Side-chain swaps in a minibinder designed against HscB

The target was the Fe-S protein assembly co-chaperone HscB from Myxococcota.

Target sequence: MSPSPSEGSAPGAEGSPADHFERLGQPRRWGLDRDALEAAYLARAQQWHPDRFVDAPPGQQRQAMERSAALNEGYRVLRDPVRRAEYLCRLGGIDVDSSEPGTGAPPMEQAFLVEMIERREQVADARAEGDAALDQLRAAVEDELDEALDEAVAALEAGATPSAARALVRRRYLQRLVDEIEGTPER

Starting binder sequence: MYWRVRVKRAEGGEVTEAYLRVAEELKREALGLARAIDRDRELERAVRRLLERYRPKFRAVIPPSVIVVSLTEKDDRGRELWFFRFEMEVPRR

The predicted pose of the binder on its target:
Amino acid sequence: MSPSPSEGSAPGAEGSPADHFERLGQPRRWGLDRDALEAAYLARAQQWHPDRFVDAPPGQQRQAMERSAALNEGYRVLRDPVRRAEYLCRLGGIDVDSSEPGTGAPPMEQAFLVEMIERREQVADARAEGDAALDQLRAAVEDELDEALDEAVAALEAGATPSAARALVRRRYLQRLVDEIEGTPER
Amino acid sequence: MYWRVRVKRAEGGEVTEAYLRVAEELKREALGLARAIDRDRELERAVRRLLERYRPKFRAVIPPSVIVVSLTEKDDRGRELWFFRFEMEVPRR
Repeated sequence: MSPSPSEGSAPGAEGSPADHFERLGQPRRWGLDRDALEAAYLARAQQWHPDRFVDAPPGQQRQAMERSAALNEGYRVLRDPVRRAEYLCRLGGIDVDSSEPGTGAPPMEQAFLVEMIERREQVADARAEGDAALDQLRAAVEDELDEALDEAVAALEAGATPSAARALVRRRYLQRLVDEIEGTPER
Repeated sequence: MYWRVRVKRAEGGEVTEAYLRVAEELKREALGLARAIDRDRELERAVRRLLERYRPKFRAVIPPSVIVVSLTEKDDRGRELWFFRFEMEVPRR
């Protein structure tokens, strides 16, 4: 007997039937249990596995594929600490990827933006000086990168979505700087 | 795959040599636990026991504070695979 799928609630202004936490049976918070998340994903992926629907009508086969894809996307988001934090910001009303007024992260302080310009110059100077200087700069920036994630997590646990979003945007700038130091394209 | 460990005071504060010595020792031990323990629940329990052992050491060198320990698991490209965050209250003596 196939389980009864439920799309859950009617769409609202923020309109999806279920968020990733609900789809995976996880608490809507940052602090997840990795083993519980994986177990929930695997059980639900098996439940909607195409092999269980080979004899079902084509509409049910298509629905099973759609649910499986949604589970995969949800797991990909929730297992990644940075993407999970960004997703929680989105559920809290702030899309860190948005440039649309009123939906994006609070503006970064101008002092920070000026600092980032100066730090790119520091990268160029360190590269000209040699590998030891670059390694030292990279280590310092990586510490700041990790700190930004910690700040975002602390803000999410305190319910301070704007602060979390700002920390995550700061983290993006720091990640670009690390990528520049290592000479690899930023992702 | 590798781990990064951070130790800090939640509210910040003056960074003394005494504090740095205790924090670096804790960081080293927490890193050792992360490398040795595969199961998340077991790792979390081990880190919390480690923090209990360190509470009096911090109490001796900082005012009442909250110590934050973060363990970040990264893949070989530096992408975050998992992140544990622990808080420990350090009360007045």

All structures and binding changes described here were computational predictions, not experimental observations.

(1) The first variant introduced Glu73Arg into the starting design, which served as the initial reference. Glu73, on binder strand 2, had formed a salt bridge with target Arg34. Here the swap sharply lowered predicted binding. The new arginine lay close to Arg34, so an attraction had probably become a repulsion.

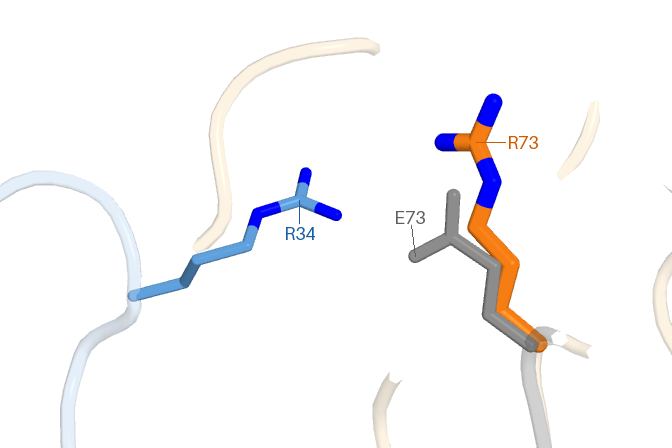
Glu73Arg beside target Arg34, with the old side chain in gray, the new one in orange and the target residue in blue. Here and below, any dashes link polar atoms that lie close in one sampled model; the text follows the consensus of the predictions, so the two can differ.

(2) Pro63Lys changed a binder loop residue that had no persistent contact with the target. When it was introduced, the modelled complex was far weaker, and the binder could not be placed reliably. Contacts did not explain this, although the rigid proline may have helped to shape the loop.

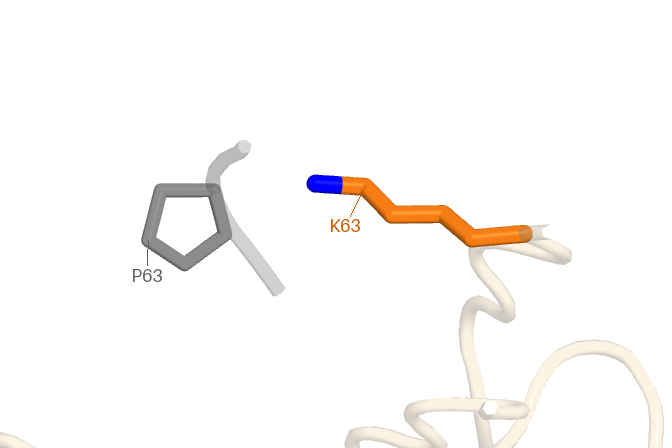
Pro63Lys overlaid on the reference pose, with no target residue near enough to draw.

(3) Arg4Lys and Phe83Asn were made together. On strand 1, Arg4 had formed salt bridges with target Glu142, Asp143 and Asp146; on strand 3, Phe83 had rested against target Trp30, Pro81, Leu149, Asp150 and Val153. Compared with the reference, this variant showed a large loss of predicted affinity. Lys4 paired only with Asp143 and Asp146, and Asn83 touched only Trp30. Losing the guanidinium's reach or the ring's hydrophobic cover could each have contributed.

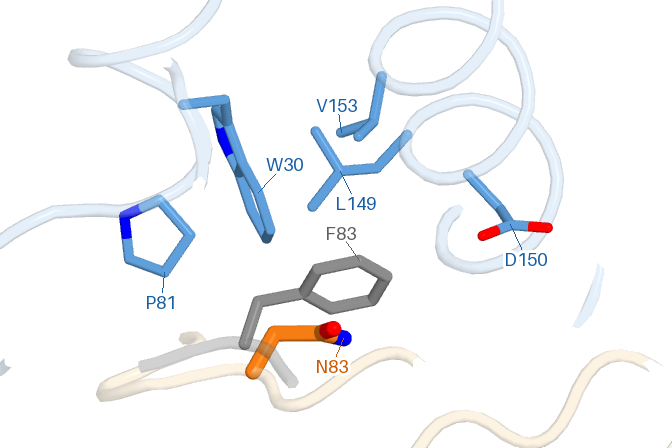
Phe83Asn with target Trp30, Pro81, Leu149, Asp150 and Val153.

(4) Arg6Lys was paired with Glu73Asp. Arg6, on strand 1, had lain against target Asp146, formed a salt bridge with Glu147 and hydrogen-bonded to the backbone of Asp143, while Glu73 had paired with target Arg34. Here the swaps greatly reduced computed binding, and no dependable pose emerged. Both preserved charge, suggesting that length or shape mattered at one or both positions.

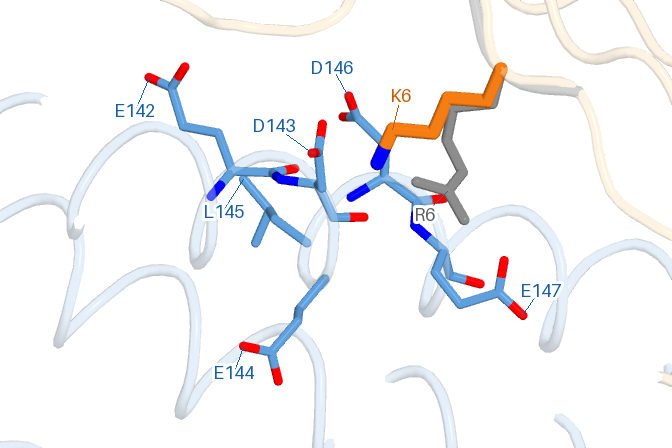
Arg6Lys overlaid on the reference pose, with target residues Glu142 through Glu147.

(5) Glu73Ile replaced the strand 2 partner of target Arg34 with a hydrophobic residue. With this swap in place, the predicted complex was weaker. Ile73 made no lasting target contact. The penalty was milder than with arginine, consistent with losing a salt bridge without adding a repulsion.

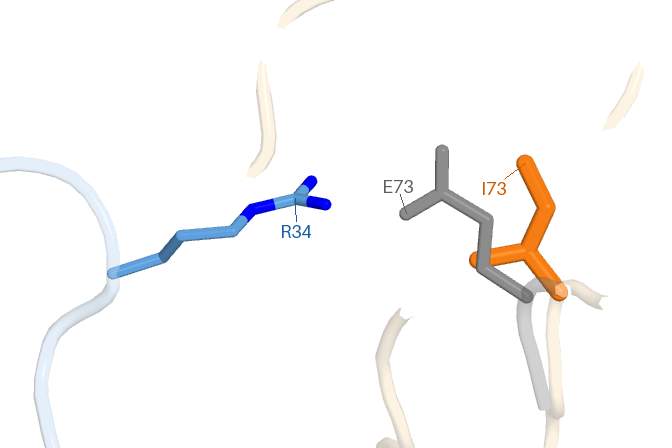
Glu73Ile beside target Arg34.

(6) Arg6Glu and Lys74Pro removed the binder's salt bridges to target Glu147 and Asp146, respectively. Relative to the reference, the binder carrying both showed a steep fall in predicted affinity and could not be positioned with confidence. Glutamate may have been repelled by the acidic target helix, and proline, which lacks a backbone amide hydrogen, may have disrupted strand 2. Their effects could not be separated.

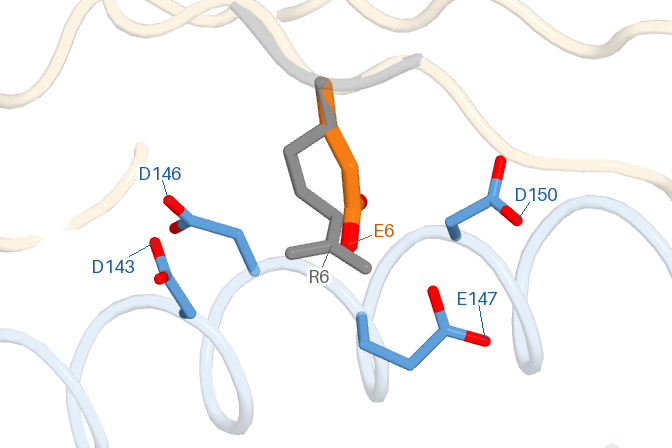
Arg6Glu overlaid on the reference pose, with target Asp143, Asp146, Glu147 and Asp150.

(7) Arg4Asp altered the strand 1 residue that had paired with target Glu142, Asp143 and Asp146. Here the swap lowered modelled binding drastically, leaving no trustworthy arrangement of the complex. A short, negative side chain was presumably unsuited to a cluster of carboxylates.

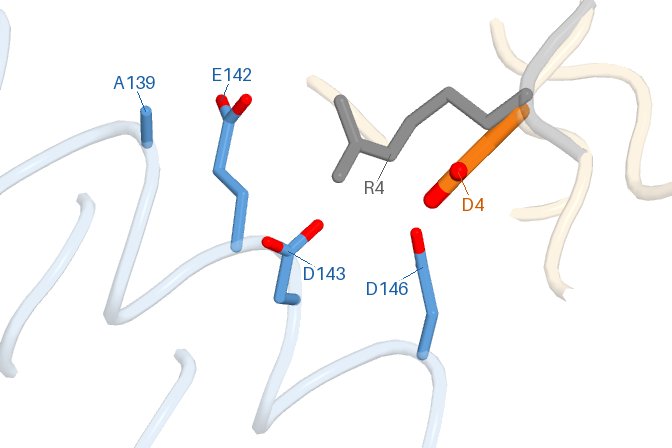
Arg4Asp overlaid on the reference pose, with target Ala139, Glu142, Asp143 and Asp146.

(8) Trp82Tyr exchanged aromatic residues on strand 3, where tryptophan had pressed against target Leu32, Arg34, Arg79 and Arg84. When tyrosine was introduced, the computed complex was much weaker and its geometry uncertain. The smaller, more polar ring may have fitted this site poorly, but no reliable contacts were available to show why.

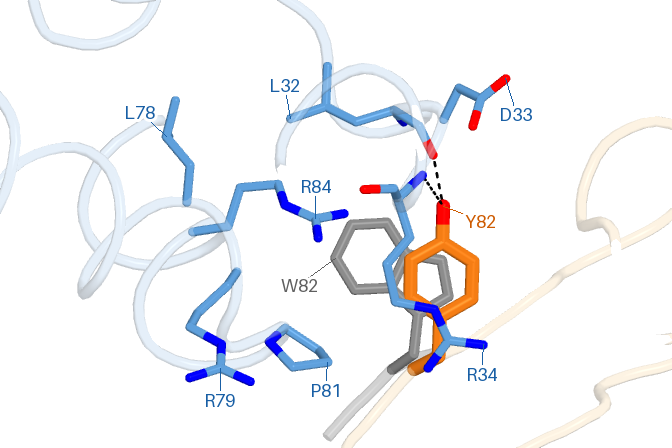
Trp82Tyr among target residues including Leu32, Arg34, Arg79 and Arg84.

(9) Trp82Gly removed the same side chain entirely from its site against target Leu32, Arg34, Arg79 and Arg84. In comparison to the reference, this binder showed a gain in predicted affinity, and it became the new reference. Gly82 only grazed target Arg34 and Pro81, and binder Phe83 lost contact with Pro81. Binder Asp40, however, gained a hydrogen bond to the Arg34 backbone and now touched target Asp33 despite their like charges. Removing the ring may have let the neighbouring surfaces settle together, whereas tyrosine perhaps kept the bulk without tryptophan's fit.

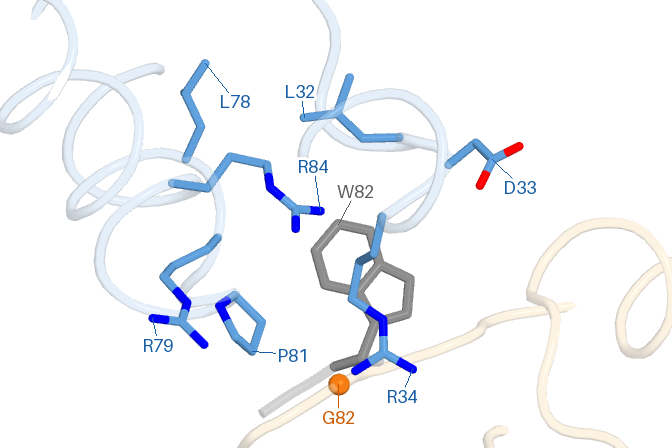
Trp82Gly among target residues including Leu32, Asp33, Arg34, Arg79 and Pro81.

(10) Pro64Asn was combined with Phe83Tyr. Pro64 sat in a loop without stable target contacts, while Phe83 had covered target Trp30, Leu149, Asp150 and Val153. Here the pair lowered predicted binding. Tyr83 kept those contacts and added a hydrogen bond to Asp150, but binder Arg85 no longer lay against Asp150 or Val153, and Asn64 remained unengaged. The hydroxyl may have displaced Arg85, or the loop may have suffered from losing its proline.

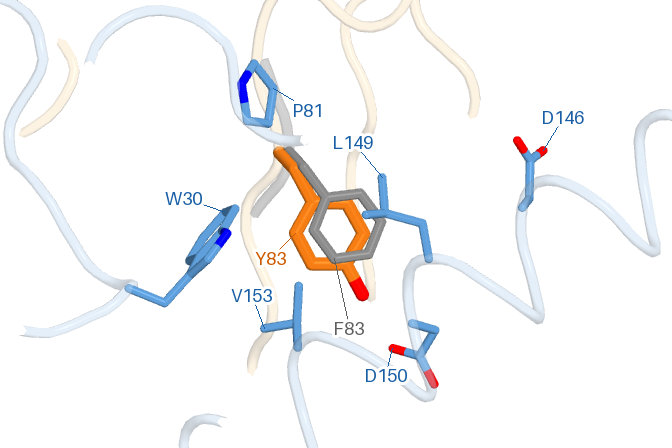
Phe83Tyr with target Trp30, Pro81, Asp146, Leu149, Asp150 and Val153.

(11) Arg85Phe changed a strand 3 residue that had stretched across target Asp150, Val153 and Ala154, forming salt bridges with Asp150 and Glu157. Once it was introduced, the modelled complex was far weaker and had no well-defined pose. Phenylalanine offered nonpolar surface but probably could not compensate for the lost charge pairing.

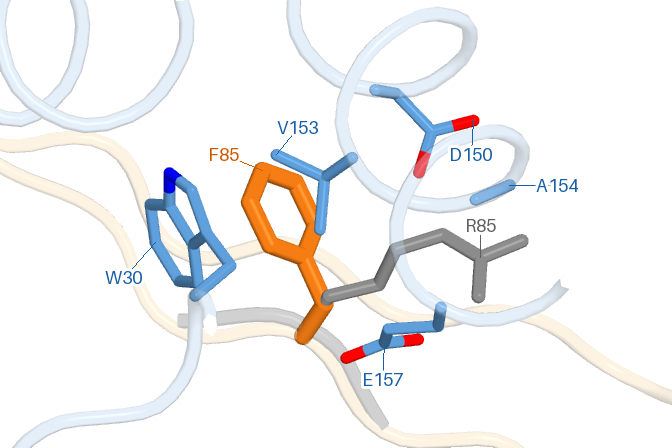
Arg85Phe overlaid on the reference pose, with target Trp30, Asp150, Val153, Ala154 and Glu157.

(12) Asp40Lys reversed a charge on binder helix 2. Although near target Asp33 and Asp35, Asp40 had held target Arg34 through a salt bridge and a hydrogen bond to its backbone. Against the reference, the variant showed a severe loss of computed affinity, and its placement was unresolved. The fit to Arg34 apparently outweighed anything lysine could gain from the flanking acids.

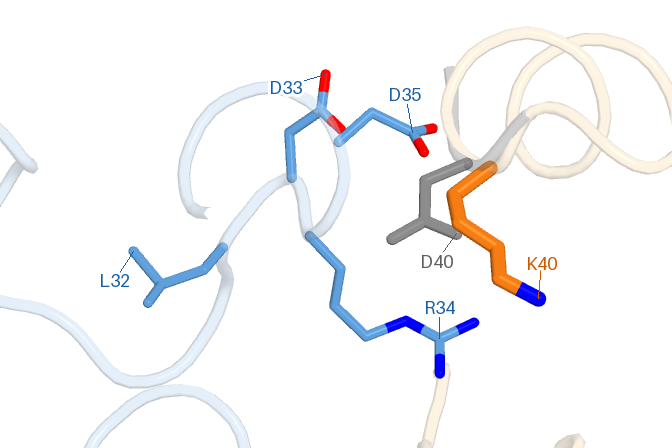
Asp40Lys overlaid on the reference pose, with target Leu32, Asp33, Arg34 and Asp35.

(13) Val15Pro and Thr72Asn were introduced together. Val15, in a loop, had made no consistent target contact, and Thr72, on strand 2, had only brushed target Asp146. Here the swaps raised predicted binding, and both were carried forward with Gly82 as the new reference. Asn72 settled against Asp146, Pro15 stayed out of steady contact, and binder Glu80 gained contacts with target Val82 and Leu149. A closer fit at Asp146 or a stiffer loop could have helped, but neither swap was tested alone.

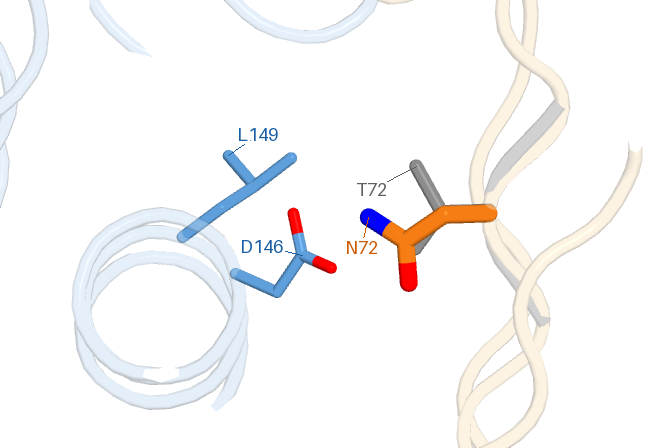
Thr72Asn with target Asp146 and Leu149.

(14) Tyr2Arg accompanied Arg41Glu. Tyr2, on strand 1, had hydrogen-bonded to target Glu142, and Arg41, on helix 2, had formed a salt bridge with target Asp33. When both swaps were made, the predicted complex was weaker. Arg2 paired with Glu142, whereas Glu41 placed a negative charge beside Asp33. That repulsion plausibly outweighed the new salt bridge, although losing the tyrosine might also have mattered.

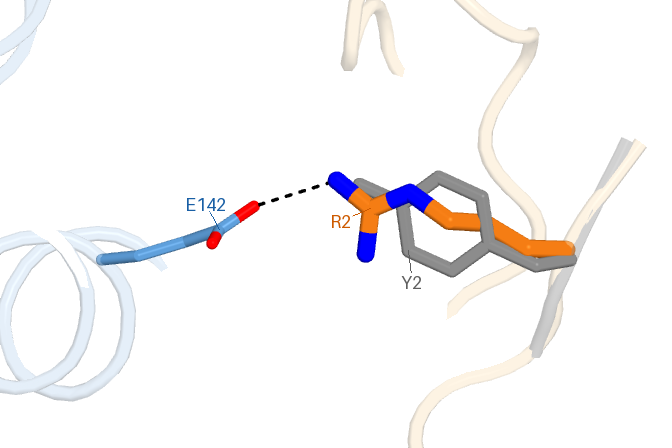
Tyr2Arg beside target Glu142.

(15) Arg39Glu was made alongside Leu81Phe. Loop residue Arg39 had paired with target Asp35, and the backbone of Leu81, on strand 3, had hydrogen-bonded to target Arg34. Compared with the reference, this binder showed a large drop in expected affinity. Phe81 kept the backbone bond and reached target Arg79, but Glu39 faced the like charge of Asp35, and binder Tyr2 and Lys74 lost their bonds to target Glu142. The charge reversal was a likely cause, though the larger ring could not be excluded.

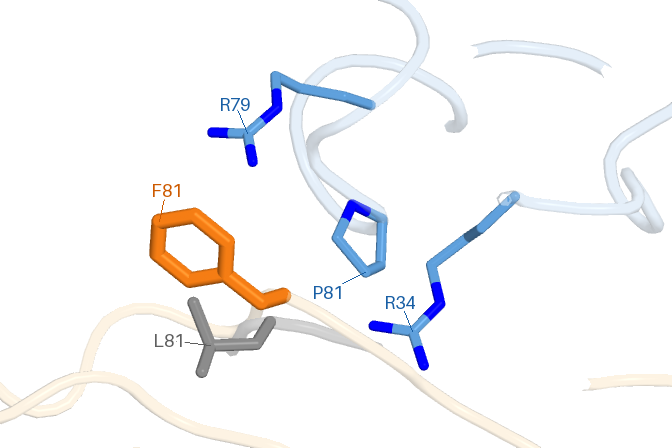
Leu81Phe with target Arg34, Arg79 and Pro81.

(16) Glu80Asp shortened a loop residue that had touched target Pro81, Val82 and Leu149 and formed a salt bridge with Arg171. Here the swap kept predicted binding about steady, and the reference was retained. Asp80 preserved the salt bridge but gave up the packing, while binder Tyr2 and Arg4 lost contact with target Glu142. Side-chain length therefore seemed to matter little at position 80.

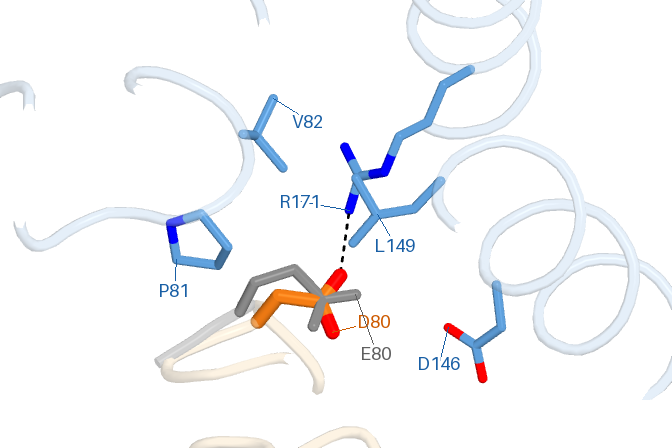
Glu80Asp with target Pro81, Val82, Asp146, Leu149 and Arg171.

(17) Ser70Lys lengthened a strand 2 residue that had made only marginal contact with target Asp150. When it was introduced, the computed complex was far weaker. Lys70 formed a salt bridge with Asp150, but binder Lys8 lost its own bridge to that residue, and binder Arg6 and Arg39 lost packing against target Glu147 and Asp35, respectively. The added lysine may have competed for an acid that was already well served.

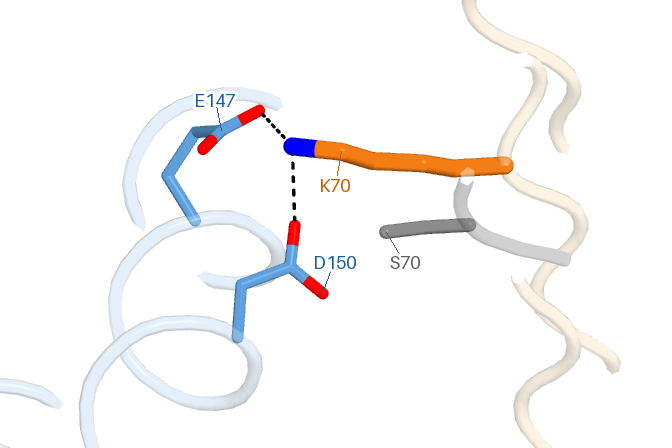
Ser70Lys with target Glu147 and Asp150.

The best design overall was variant 13, which carried Val15Pro, Thr72Asn and Trp82Gly. It was predicted to bind far better than the starting design, through a confidently modelled interface.

Final binder sequence: MYWRVRVKRAEGGEPTEAYLRVAEELKREALGLARAIDRDRELERAVRRLLERYRPKFRAVIPPSVIVVSLNEKDDRGRELGFFRFEMEVPRR

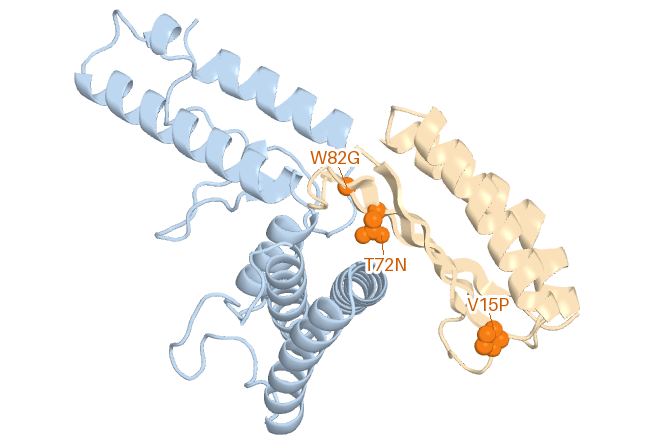
The whole final complex, with the target in pale blue, the binder in pale orange and the side chains that differ from the start as orange spheres.

The predictions favored a binder that met the acidic target helix, from Glu142 to Glu157, with long basic side chains: arginine at positions 4, 6 and 85, and lysine at 8 and 74. Beside these, phenylalanine at 83 covered the hydrophobic patch of target Trp30, Leu149 and Val153. The mixed charges of target Asp33, Arg34 and Asp35 called for a complementary pattern, with binder Asp40 and Glu73 engaging the arginine, and binder Arg41 and Arg39 the acids. Either acidic residue served at position 80, opposite target Arg171. Glycine was preferred at 82 to both aromatic residues examined, and Pro15 and Asn72 were favored as a pair.

The predictions argued against reversing paired charges, replacing salt-bridging residues with hydrophobic ones, and crowding target Asp150 with a further lysine. They also supported keeping binder Pro63, despite its lack of steady contacts, and treating even conservative swaps at the interface with caution.